The target is a DUF2750 domain-containing protein from Anaerococcus: MENFKKYTIEDLSPEPLFIVDISWNNKGLKVSLESESGLDKIGILFDETVYLYQDTAEFCKPSWDIDSESDYYPFYYSEKSDMIDRLKEDVDHVRDDEIIHFVIIGLDDVVDVLTTDLPKIFKL

The starting antibody Fv, numbered sequentially along each chain, is: VH: EVQLLESGGGLVQPGGSLRLSCAASGIDPDTAYWLYWVRQAPGKGLEWIGSILNLKGRKTYYADSAKGRFTISRDNSKNTLYLQMNSLRAEDTAVYYCARAPPLYPGVFDLWGQGTLVTVSS VL: DIQMTQSPSSLSASVGDRVTITCQASESLEDSYVAWYQQKPGKAPKLLIYRNDELESGVPSRFSGSGSGTDFTLTISSLQPEDFATYYCQQYDEEDLDDITFGGGTKVEIK

Predicted structure:
């Protein structure tokens, strides 16, 4: 988690979250999360340019491995990452773009999003 | 403890420019929150002008009345929001408020500044 | 693009009265909500109700919101002297931050 900062939001429940839906359409990329209890439901909307997203099983992402609930936080971002570098190497027209790598850490999986701005986050 | 304070209002001639500031205090600048400009012409109702996220200032939203003339920006090192107003018209005369949404409820305004008056008159 | 038509534009009422203020949206609010604000002379607005019927923290329980579709209502169950103010409804979409419109306001005067 070098170069990544927490996307800190006040009043976010400390309960761990599951990613329960991912929808990408003409309104943007929307990721929905729920706590195990079902009492906390969070929507995340990326309504600016999304270059790509990747959904990876949690056990395939050792850099985001969480040993306890007290260390858990679901939202991180960076302007510098290997995924950004690979995108800029592969796609000439985005080489000079300012790109954000946003990370959503669920209990079962991790979603990476490469985009141009930070998302909206709200209760569902 | 959390406060928003507008400044920079005043009298300006039509066609002129003015920059408003909104200083935020008691808010952690590293915490994500949405900031808004809302205006109120004397004796009239409220009008939303534009919106910006505090952490990453590239995405801004503007009402049709503001597009092309107004620019919202911020300086996170000063925890300050700006409204640059160009090509001002008489109908831009208003008290200008900055406002914040609650953390998980964007689009509503639970915290407002005191407002700053802009008068556009010859 | 959604217009909010608020009525009445003004009213006079006595302390203890039940006061009802309405807003009508120009189209059904399927993906958006209504909020209500109180504004006293010379002051910034104060949020009362959000998401149609959620009471903001610190707001007295005599205030309530209701409605769906195109018709929305703010109710003050027993008007108090401090409730003299102008009230505004607001339509907003939590997913579309350029879709924000206010009603024209209702001035409540205490007899």
């Amino acid at each position: 988690m070098e170069n990544f900062k927490k996307y800190t939001i006040e009043d976010l429940s400390p309960e761990p979250l599951f990613i329960v839906d991912i929808s990408w359409n003409n309104k943007g990329l929307k990721v929905s999360l729920e706590s195990e209890s079902g009492l906390d439901k969070i929507g995340i909307l990326f309504d600016e340019t999304v270059y790509l997203y990747q959904d990876t099983a949690e056990f395939c992402k050792p850099s985001w491995d969480i040993d306890s609930e007290s260390d858990y936080y679901p939202f991180y971002y960076s302007e510098k990452s290997d995924m950004i570098d690979r995108l800029k190497e592969d796609v000439d027209h985005v080489r000079d773009d300012e790109i954000i790598h946003f990370v959503i850490i669920g209990l079962d999986d991790v979603v990476d999003v490469l985009t141009t701005d930070l998302p909206k986050i709200f209760k569902l | 403890e959390v406060q928003l304070l507008e400044s920079g209002g005043g009298l300006v001639q039509p066609g002129g420019s003015l920059r408003l500031s909104c200083a935020a205090s008691g808010i952690d600048p590293d915490t994500a929150y949405w900031l808004y400009w809302v205006r109120q012409a004397p004796g009239k109702g409220l009008e939303w002008i534009g919106s910006i996220l505090n952490l990453k200032g590239r995405k801004t939203y503007y009402a049709d009345s503001a597009k092309g003339r107004f620019t919202i920006s911020r300086d996170n090192s000063k925890n300050t929001l700006y409204l640059q107003m160009n090509s001002l018209r008489a109908e831009d005369t208003a008290v200008y408020y900055c406002a914040r949404a609650p953390p998980l409820y964007p689009g509503v305004f639970d915290l407002w500044g005191q407002g700053t008056l802009v008068t556009v008159s010859s | 693009d959604i217009q909010m038509t608020q009525s009445p534009s003004s009213l006079s009422a006595s302390v203890g009265d039940r006061v009802t203020i309405t807003c009508q949206a120009s189209e059904s609010l399927e993906d958006s909500y209504v909020a209500w604000y109180q504004q006293k002379p010379g002051k910034a607005p104060k949020l009362l109700i959000y998401r149609n019927d959620e009471l903001e923290s610190g707001v007295p329980s005599r205030f309530s919101g209701s409605g769906s579709g195109t018709d929305f209502t703010l109710t003050i169950s027993s008007l108090q002297p401090e409730d003299f103010a102008t009230y505004y409804c607001q339509q907003y979409d939590e997913e579309d931050l350029d879709d924000i419109t206010f009603g024209g306001g209702t001035k409540v005067e205490i007899k």

All structures and outcomes here are computed predictions, not laboratory measurements.

## Variant 1

Mutating heavy-chain aspartate 30 to leucine and tyrosine 105 to aspartate, with light-chain glutamate 94 to aspartate, is expected to hurt greatly. Heavy-chain Tyr105 originally rests against target Lys123, while the other two positions only graze the target. The variant cannot be placed reliably, so its contacts offer no explanation.

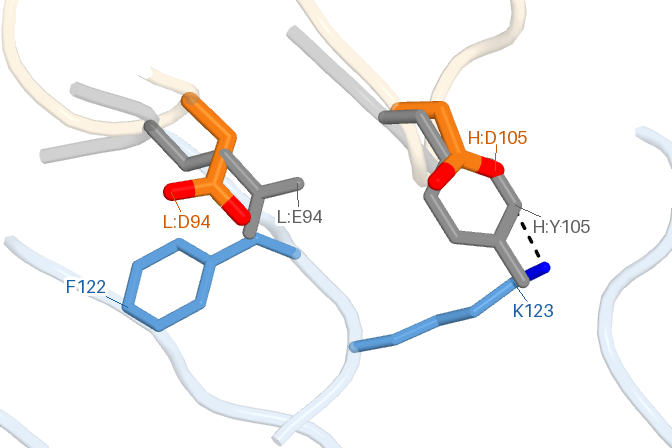
Light-chain Asp94 and heavy-chain Asp105 are shown with target Phe122 and Lys123, with old side chains gray, new ones orange and target residues blue. In every panel, a dashed line is a polar contact in that particular model; only those that persist from model to model count as bonds in the text.

## Variant 2

Changing heavy-chain leucine 53 to glutamine and proline 106 to tyrosine gives a better predicted binder. In CDR-H2, Gln53 trades packing against target Leu118 for a hydrogen bond to Tyr7. In CDR-H3, where proline met only target Phe122, Tyr106 spans Lys120 to Phe122 and hydrogen-bonds to the Ile121 backbone. These gains may outweigh a few contacts lost elsewhere. This becomes the best design so far.

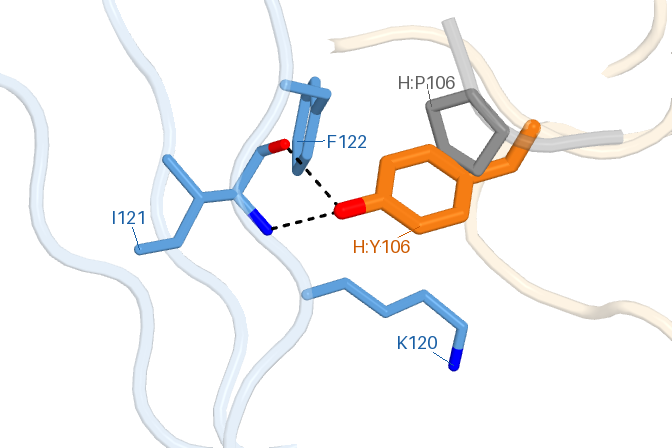
Heavy-chain proline 106 to tyrosine is shown with target Lys120, Ile121 and Phe122.

## Variant 3

With heavy-chain alanine 32 to serine and proline 103 to alanine, plus light-chain arginine 51 to asparagine, the design underperforms badly in silico. Heavy-chain Ser32 adds a hydrogen bond to target Tyr7, but Ala103 gives up packing against Glu10 and Asp11. Light-chain Asn51 loses arginine's hydrogen bond to the target Lys123 backbone, and heavy-chain Tyr106 lets go of Ile121 and Phe122. A looser hold on this terminal strand may be the cost.

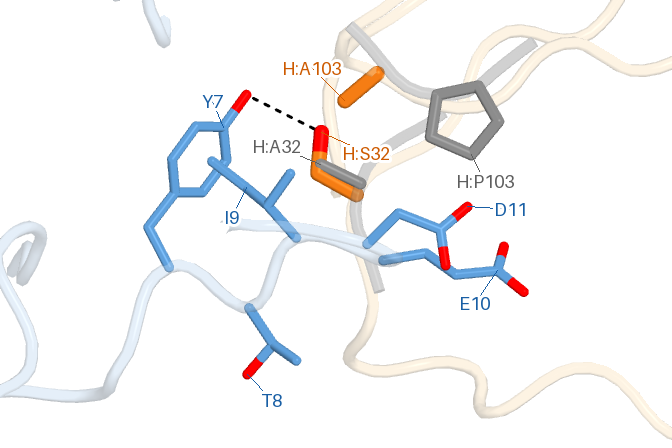
Heavy-chain Ser32 and Ala103 are shown with target Tyr7 through Asp11.

## Variant 4

Heavy-chain threonine 31 to isoleucine and tyrosine 106 to proline, combined with light-chain glutamate 95 to tryptophan, are predicted to make binding much worse. Light-chain Trp95 replaces a salt bridge to target Lys30 with broad packing. Heavy-chain Ile31 shifts from target Ile9 to Thr8 and Glu10, while Pro106 retains only Phe122. The contacts do not single out a cause.

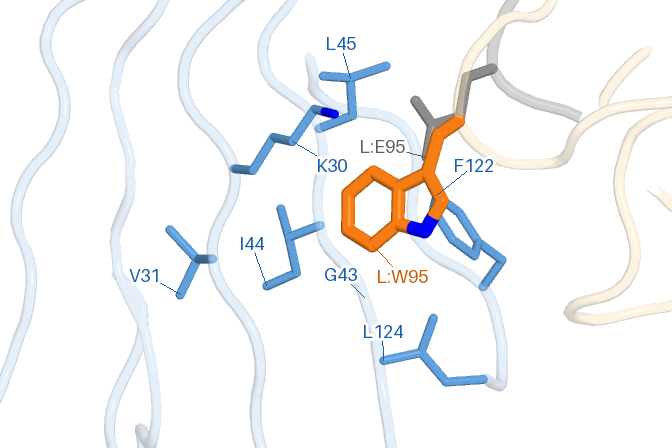
Light-chain glutamate 95 to tryptophan is shown with target residues including Lys30, Leu45 and Phe122.

## Variant 5

A variant carrying heavy-chain threonine 31 to isoleucine, heavy-chain proline 103 to glycine and light-chain aspartate 93 to asparagine is inferior by the score. Heavy-chain Ile31 again leaves target Ile9, and Gly103 loses packing against Glu10 and Asp11. Neither light-chain residue at 93 makes lasting contact. Isoleucine may suit its polar neighbors poorly, and glycine may loosen CDR-H3.

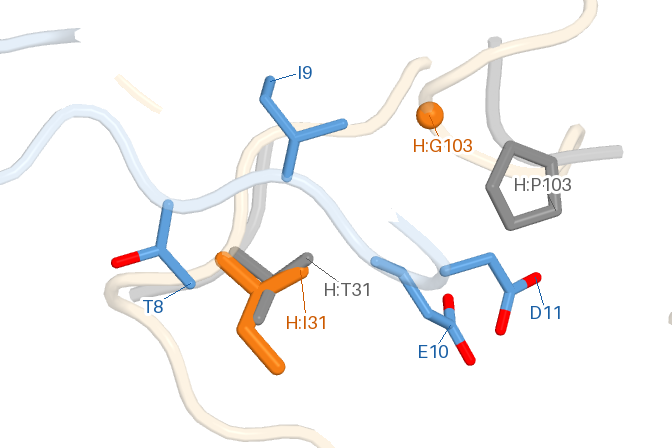
Heavy-chain Ile31 and Gly103 are shown with target Thr8 through Asp11.

## Variant 6

Mutating heavy-chain leucine 104 and tyrosine 105 to phenylalanine, with light-chain glutamate 95 to tyrosine, yields a poorer predicted binder. Heavy-chain Phe104 touches more target residues but loses leucine's backbone hydrogen bond with Lys123, and Phe105 leaves that lysine. Light-chain Tyr95 forfeits the salt bridge to target Lys30 without gaining partners. Extra bulk apparently does not repay these losses.

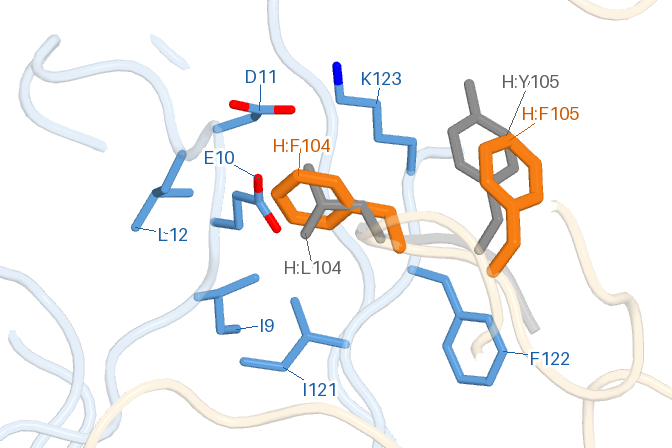
Heavy-chain Phe104 and Phe105 are shown with target Ile9 through Leu12 and Ile121 through Lys123.

## Variant 7

Heavy-chain leucine 55 to proline, together with light-chain glutamate 94 to proline and glutamate 95 to tryptophan, is expected to help. In CDR-L3, Pro94 gains packing against target Phe122, while Trp95 exchanges the Lys30 salt bridge for contact with Lys30, Gly43, Ile44, Leu45, Phe122 and Leu124. This largely hydrophobic strand surface plausibly suits rings, although variant 4 shows that tryptophan guarantees nothing. Heavy-chain Pro55 releases target Tyr7, and CDR-H1 loses several contacts nearby. All three mutations are carried forward.

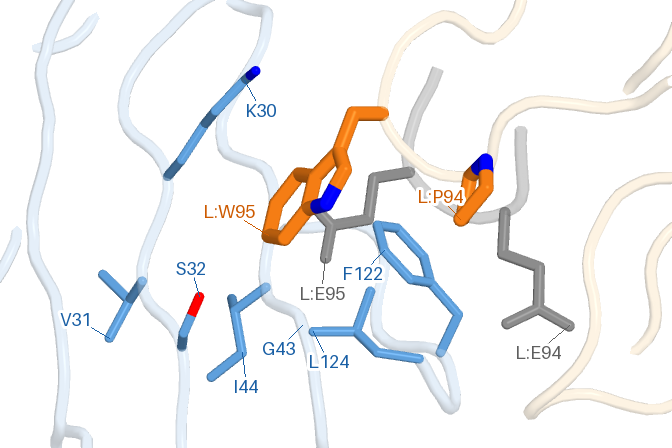
Light-chain Pro94 and Trp95 are shown with target residues including Lys30 and Phe122, with the old binder overlaid on the new pose.

## Variant 8

Changing heavy-chain aspartate 30 to tyrosine, tyrosine 33 to arginine and lysine 56 to glutamate is predicted to weaken binding. Arg33 gains a salt bridge to target Glu10, position 30 stays unengaged, and Glu56 still lies against target Leu118. The charge reversal may be unfavorable because the starting Lys56 paired with target Glu79. Heavy-chain Arg58 also loses a hydrogen bond to the target Thr116 backbone.

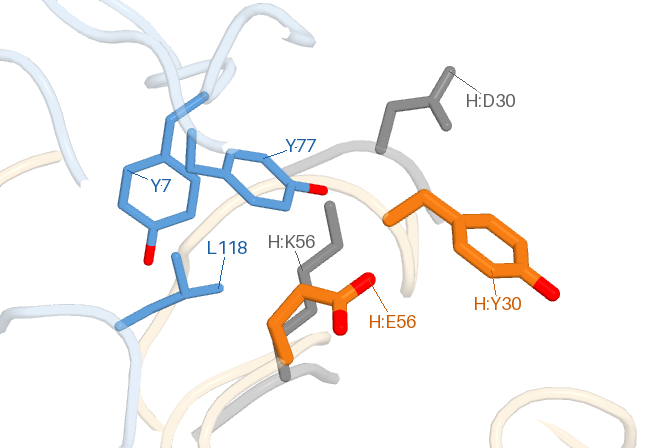
Heavy-chain Glu56 and Tyr30 are shown with target Tyr7, Tyr77 and Leu118.

## Variant 9

With heavy-chain glycine 57 to serine, proline 103 to alanine and tyrosine 106 to proline, the variant outperforms the best design so far in silico. Where glycine only brushed target Asp117, the serine hydrogen-bonds to Asp117 and Lys120. Tyr106 has no stable contact in the parent design, and proline restores packing against target Phe122. Ala103 gives up target Glu10, while heavy-chain Gln53 gains contacts with Tyr7 and Lys120. Both CDR-H3 mutations appeared in unsuccessful variants, so their value may depend on context. This is now the best design so far.

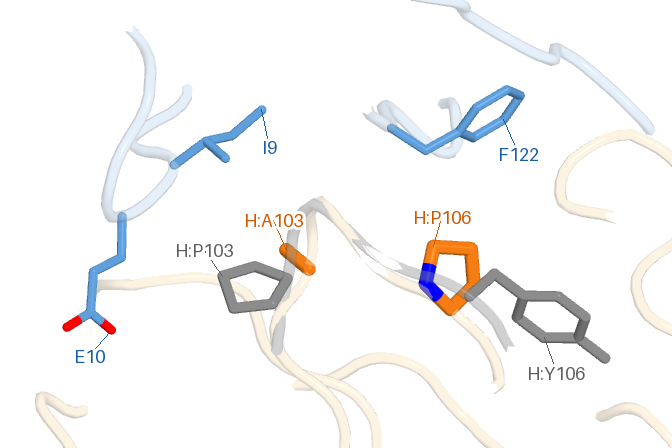
Heavy-chain Ala103 and Pro106 are shown with target Ile9, Glu10 and Phe122.

## Variant 10

Heavy-chain proline 106 to glutamine, with light-chain tyrosine 33 to valine and leucine 97 to phenylalanine, is expected to hurt. Light-chain Phe97 adds target Phe122 to leucine's partners, but Val33 loses a faint touch on Leu124. Heavy-chain Gln106 leaves target Phe122, and Lys59 loses its salt bridge to Glu48. These losses may exceed the gain.

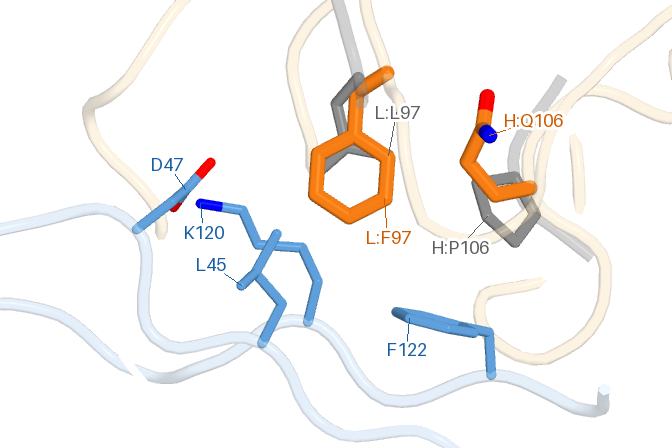
Light-chain Phe97 and heavy-chain Gln106 are shown with target Leu45, Asp47, Lys120 and Phe122.

## Variant 11

Mutating heavy-chain leucine 104 to asparagine and tyrosine 105 to phenylalanine, plus light-chain proline 94 to glycine, produces a poorer predicted binder. Heavy-chain Asn104 keeps the backbone bond with target Lys123 but abandons Ile9, Leu12, Ile121 and Phe122. Heavy-chain Phe105 still meets target Lys123, while light-chain Gly94 only skims Phe122. Lost hydrophobic packing is a likely explanation.

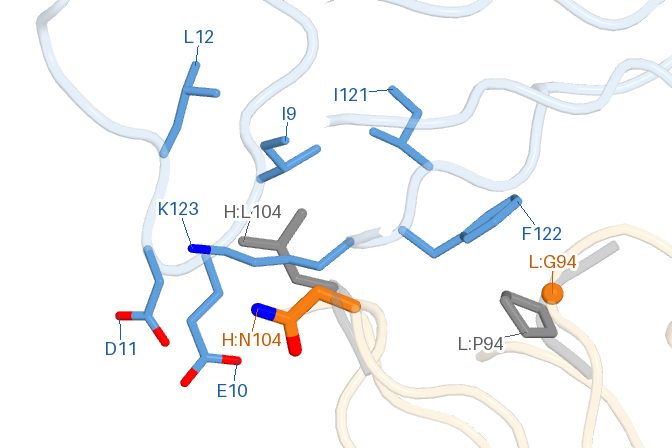
Heavy-chain Asn104 and light-chain Gly94 are shown with target residues including Ile9, Leu12 and Phe122.

## Variant 12

Heavy-chain aspartate 30 to alanine and light-chain arginine 51 to histidine leave predicted binding about the same. Heavy-chain Asp30 had little contact to lose. Light-chain His51 drops arginine's hydrogen bond to the target Leu124 backbone, suggesting that bond is dispensable here, though light-chain Asp96 gains a possibly compensating salt bridge to Lys27. Neither mutation is kept.

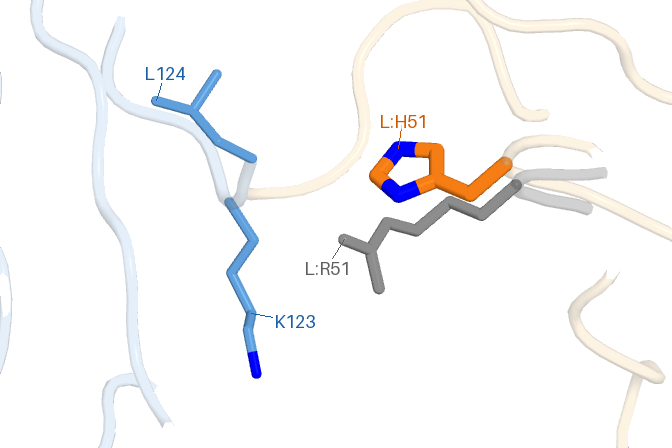
Light-chain arginine 51 to histidine is shown with target Lys123 and Leu124.

## Variant 13

Pairing heavy-chain serine 57 to tyrosine with light-chain proline 94 to aspartate is far inferior by the score. Heavy-chain Tyr57 packs widely and bonds to target Tyr7, but sacrifices serine's hydrogen bonds to Asp117 and Lys120. Neighboring heavy-chain Gln53, Arg58 and Lys59 each lose a contact, which suggests crowding. Light-chain Asp94 still meets target Phe122, placing a charge against an aromatic ring.

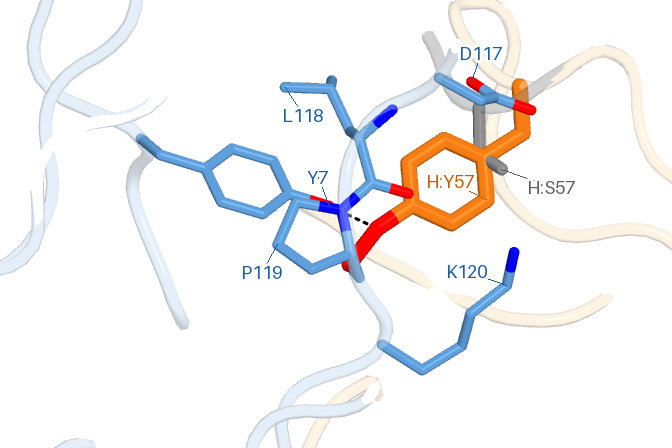
Heavy-chain serine 57 to tyrosine is shown with target Tyr7 and Asp117 through Lys120.

## Variant 14

Heavy-chain serine 57 to threonine, leucine 104 to arginine and tyrosine 105 to glutamine make little difference in silico. Thr57 swaps serine's hydrogen bonds for packing against target Leu118 and Lys120, and Gln105 nearly leaves Lys123. Arg104 retains target Ile9, Phe122 and the Lys123 backbone bond, and adds a hydrogen bond to the Asp11 backbone. Its long aliphatic stem may partly substitute for leucine. Variant 9 remains the best design so far.

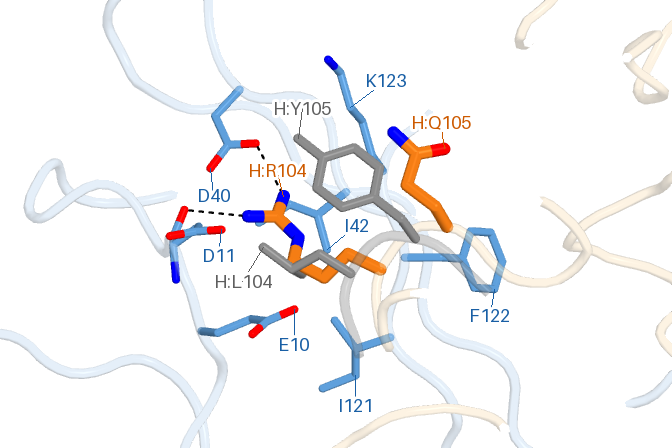
Heavy-chain Arg104 and Gln105 are shown with target residues including Asp11, Phe122 and Lys123.

## Variant 15

With heavy-chain threonine 31 to proline and serine 57 to glycine, plus light-chain leucine 97 to lysine, the design is predicted to bind worse. Heavy-chain Pro31 retreats from target Glu10, and Gly57 loses both of serine's hydrogen bonds with no packing in return. Light-chain Lys97 leaves target Leu45 but stays beside Lys120, where like charges may repel.

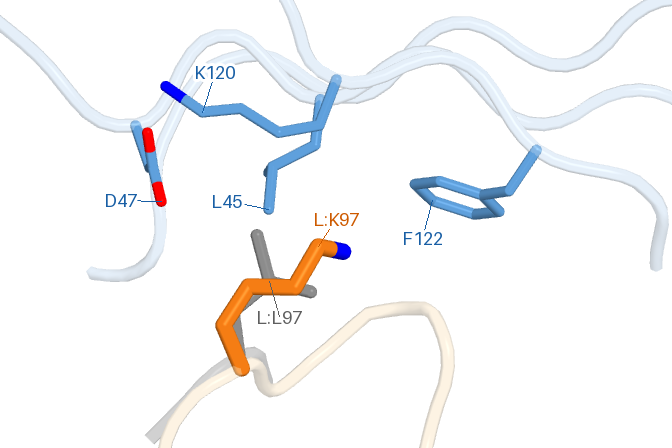
Light-chain leucine 97 to lysine is shown with target Leu45, Asp47, Lys120 and Phe122.

## Variant 16

Changing heavy-chain tryptophan 34 to tyrosine and leucine 104 to isoleucine, with light-chain proline 94 to isoleucine, gives a much poorer predicted binder. Heavy-chain Tyr34 and light-chain Ile94 keep their target partners, Lys120 and Phe122. Heavy-chain Ile104, however, loses target Ile9, Ile121 and Phe122, and Lys59 loses its bonds to Asp47. Isoleucine branches nearer the backbone than leucine, so shape may matter as much as hydrophobicity.

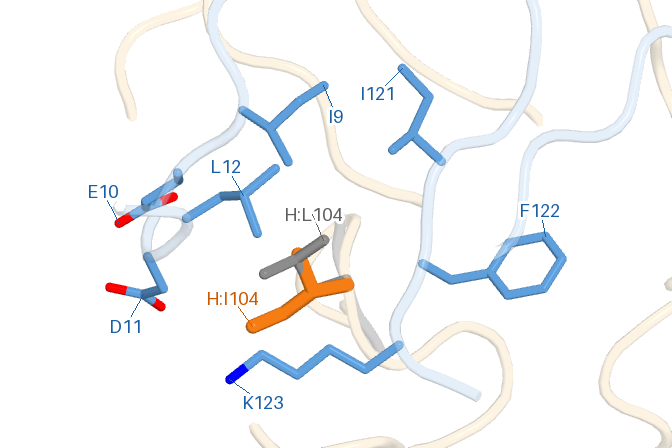
Heavy-chain leucine 104 to isoleucine is shown with target Ile9 through Leu12 and Ile121 through Lys123.

## Variant 17

Heavy-chain leucine 104 to tyrosine with light-chain leucine 97 to aspartate underperforms by a wide margin in silico. Heavy-chain Tyr104 gains a hydrogen bond to the target Leu12 backbone but loses Ile121. Light-chain Asp97 trades packing against target Leu45 and Lys120 for a salt bridge to that lysine. Heavy-chain Gln53 and Ser57 also lose hydrogen bonds. The new polar contacts seem not to repay the disruption.

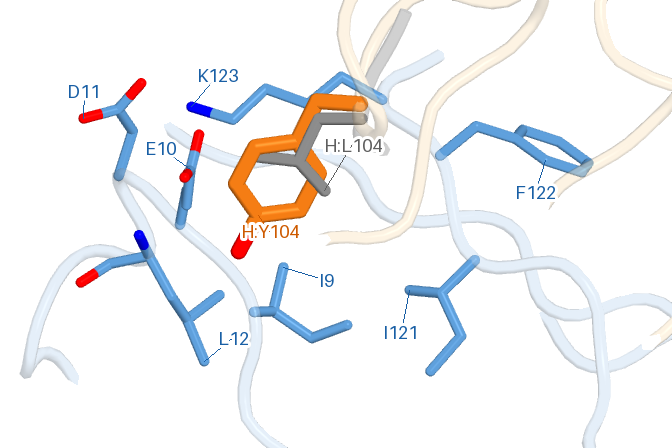
Heavy-chain leucine 104 to tyrosine is shown with target residues including Leu12, Ile121 and Lys123.

## What the predictions favor

The best design overall is variant 9, predicted to bind far better than the start and with a confidently modelled interface: VH: EVQLLESGGGLVQPGGSLRLSCAASGIDPDTAYWLYWVRQAPGKGLEWIGSIQNPKSRKTYYADSAKGRFTISRDNSKNTLYLQMNSLRAEDTAVYYCARAPALYPGVFDLWGQGTLVTVSS VL: DIQMTQSPSSLSASVGDRVTITCQASESLEDSYVAWYQQKPGKAPKLLIYRNDELESGVPSRFSGSGSGTDFTLTISSLQPEDFATYYCQQYDPWDLDDITFGGGTKVEIK

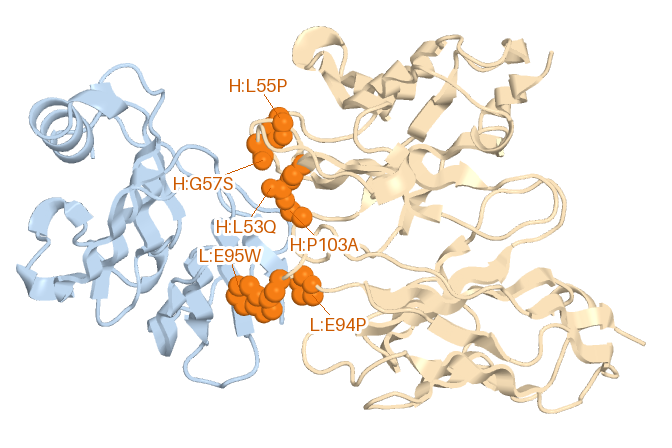
The final complex has the target in pale blue, the binder in pale orange and side chains changed from the start as orange spheres.

The design differs from the start at heavy-chain Gln53, Pro55, Ser57 and Ala103 and light-chain Pro94 and Trp95. No mutation was tried alone, so individual preferences are inferences.

The predictions favor nonpolar packing around the target's terminal strand. Heavy-chain Leu104 fits against target Ile9, Leu12, Ile121 and Phe122 while bonding to the Lys123 backbone, and only the variant with arginine there held level. Heavy-chain Pro106 and light-chain Pro94 meet target Phe122, and light-chain Trp95 and Leu97 cover the surface around Leu45. Heavy-chain Trp34 and Tyr105 rest against target Lys120 and Lys123.

Around CDR-H2, the predictions favor polar and positive side chains. Heavy-chain Gln53 bonds to target Tyr7, a small hydroxyl-bearing residue suits heavy-chain position 57 beside Asp117 and Lys120, and heavy-chain Arg58 and Lys59 pair with target Glu98, Asp47 and Glu48.

The mutations to avoid, on this combined evidence, are aromatic rings, isoleucine or asparagine at heavy-chain 104, bulk at heavy-chain 57, an acid at heavy-chain 56, and charges at light-chain 94 or 97.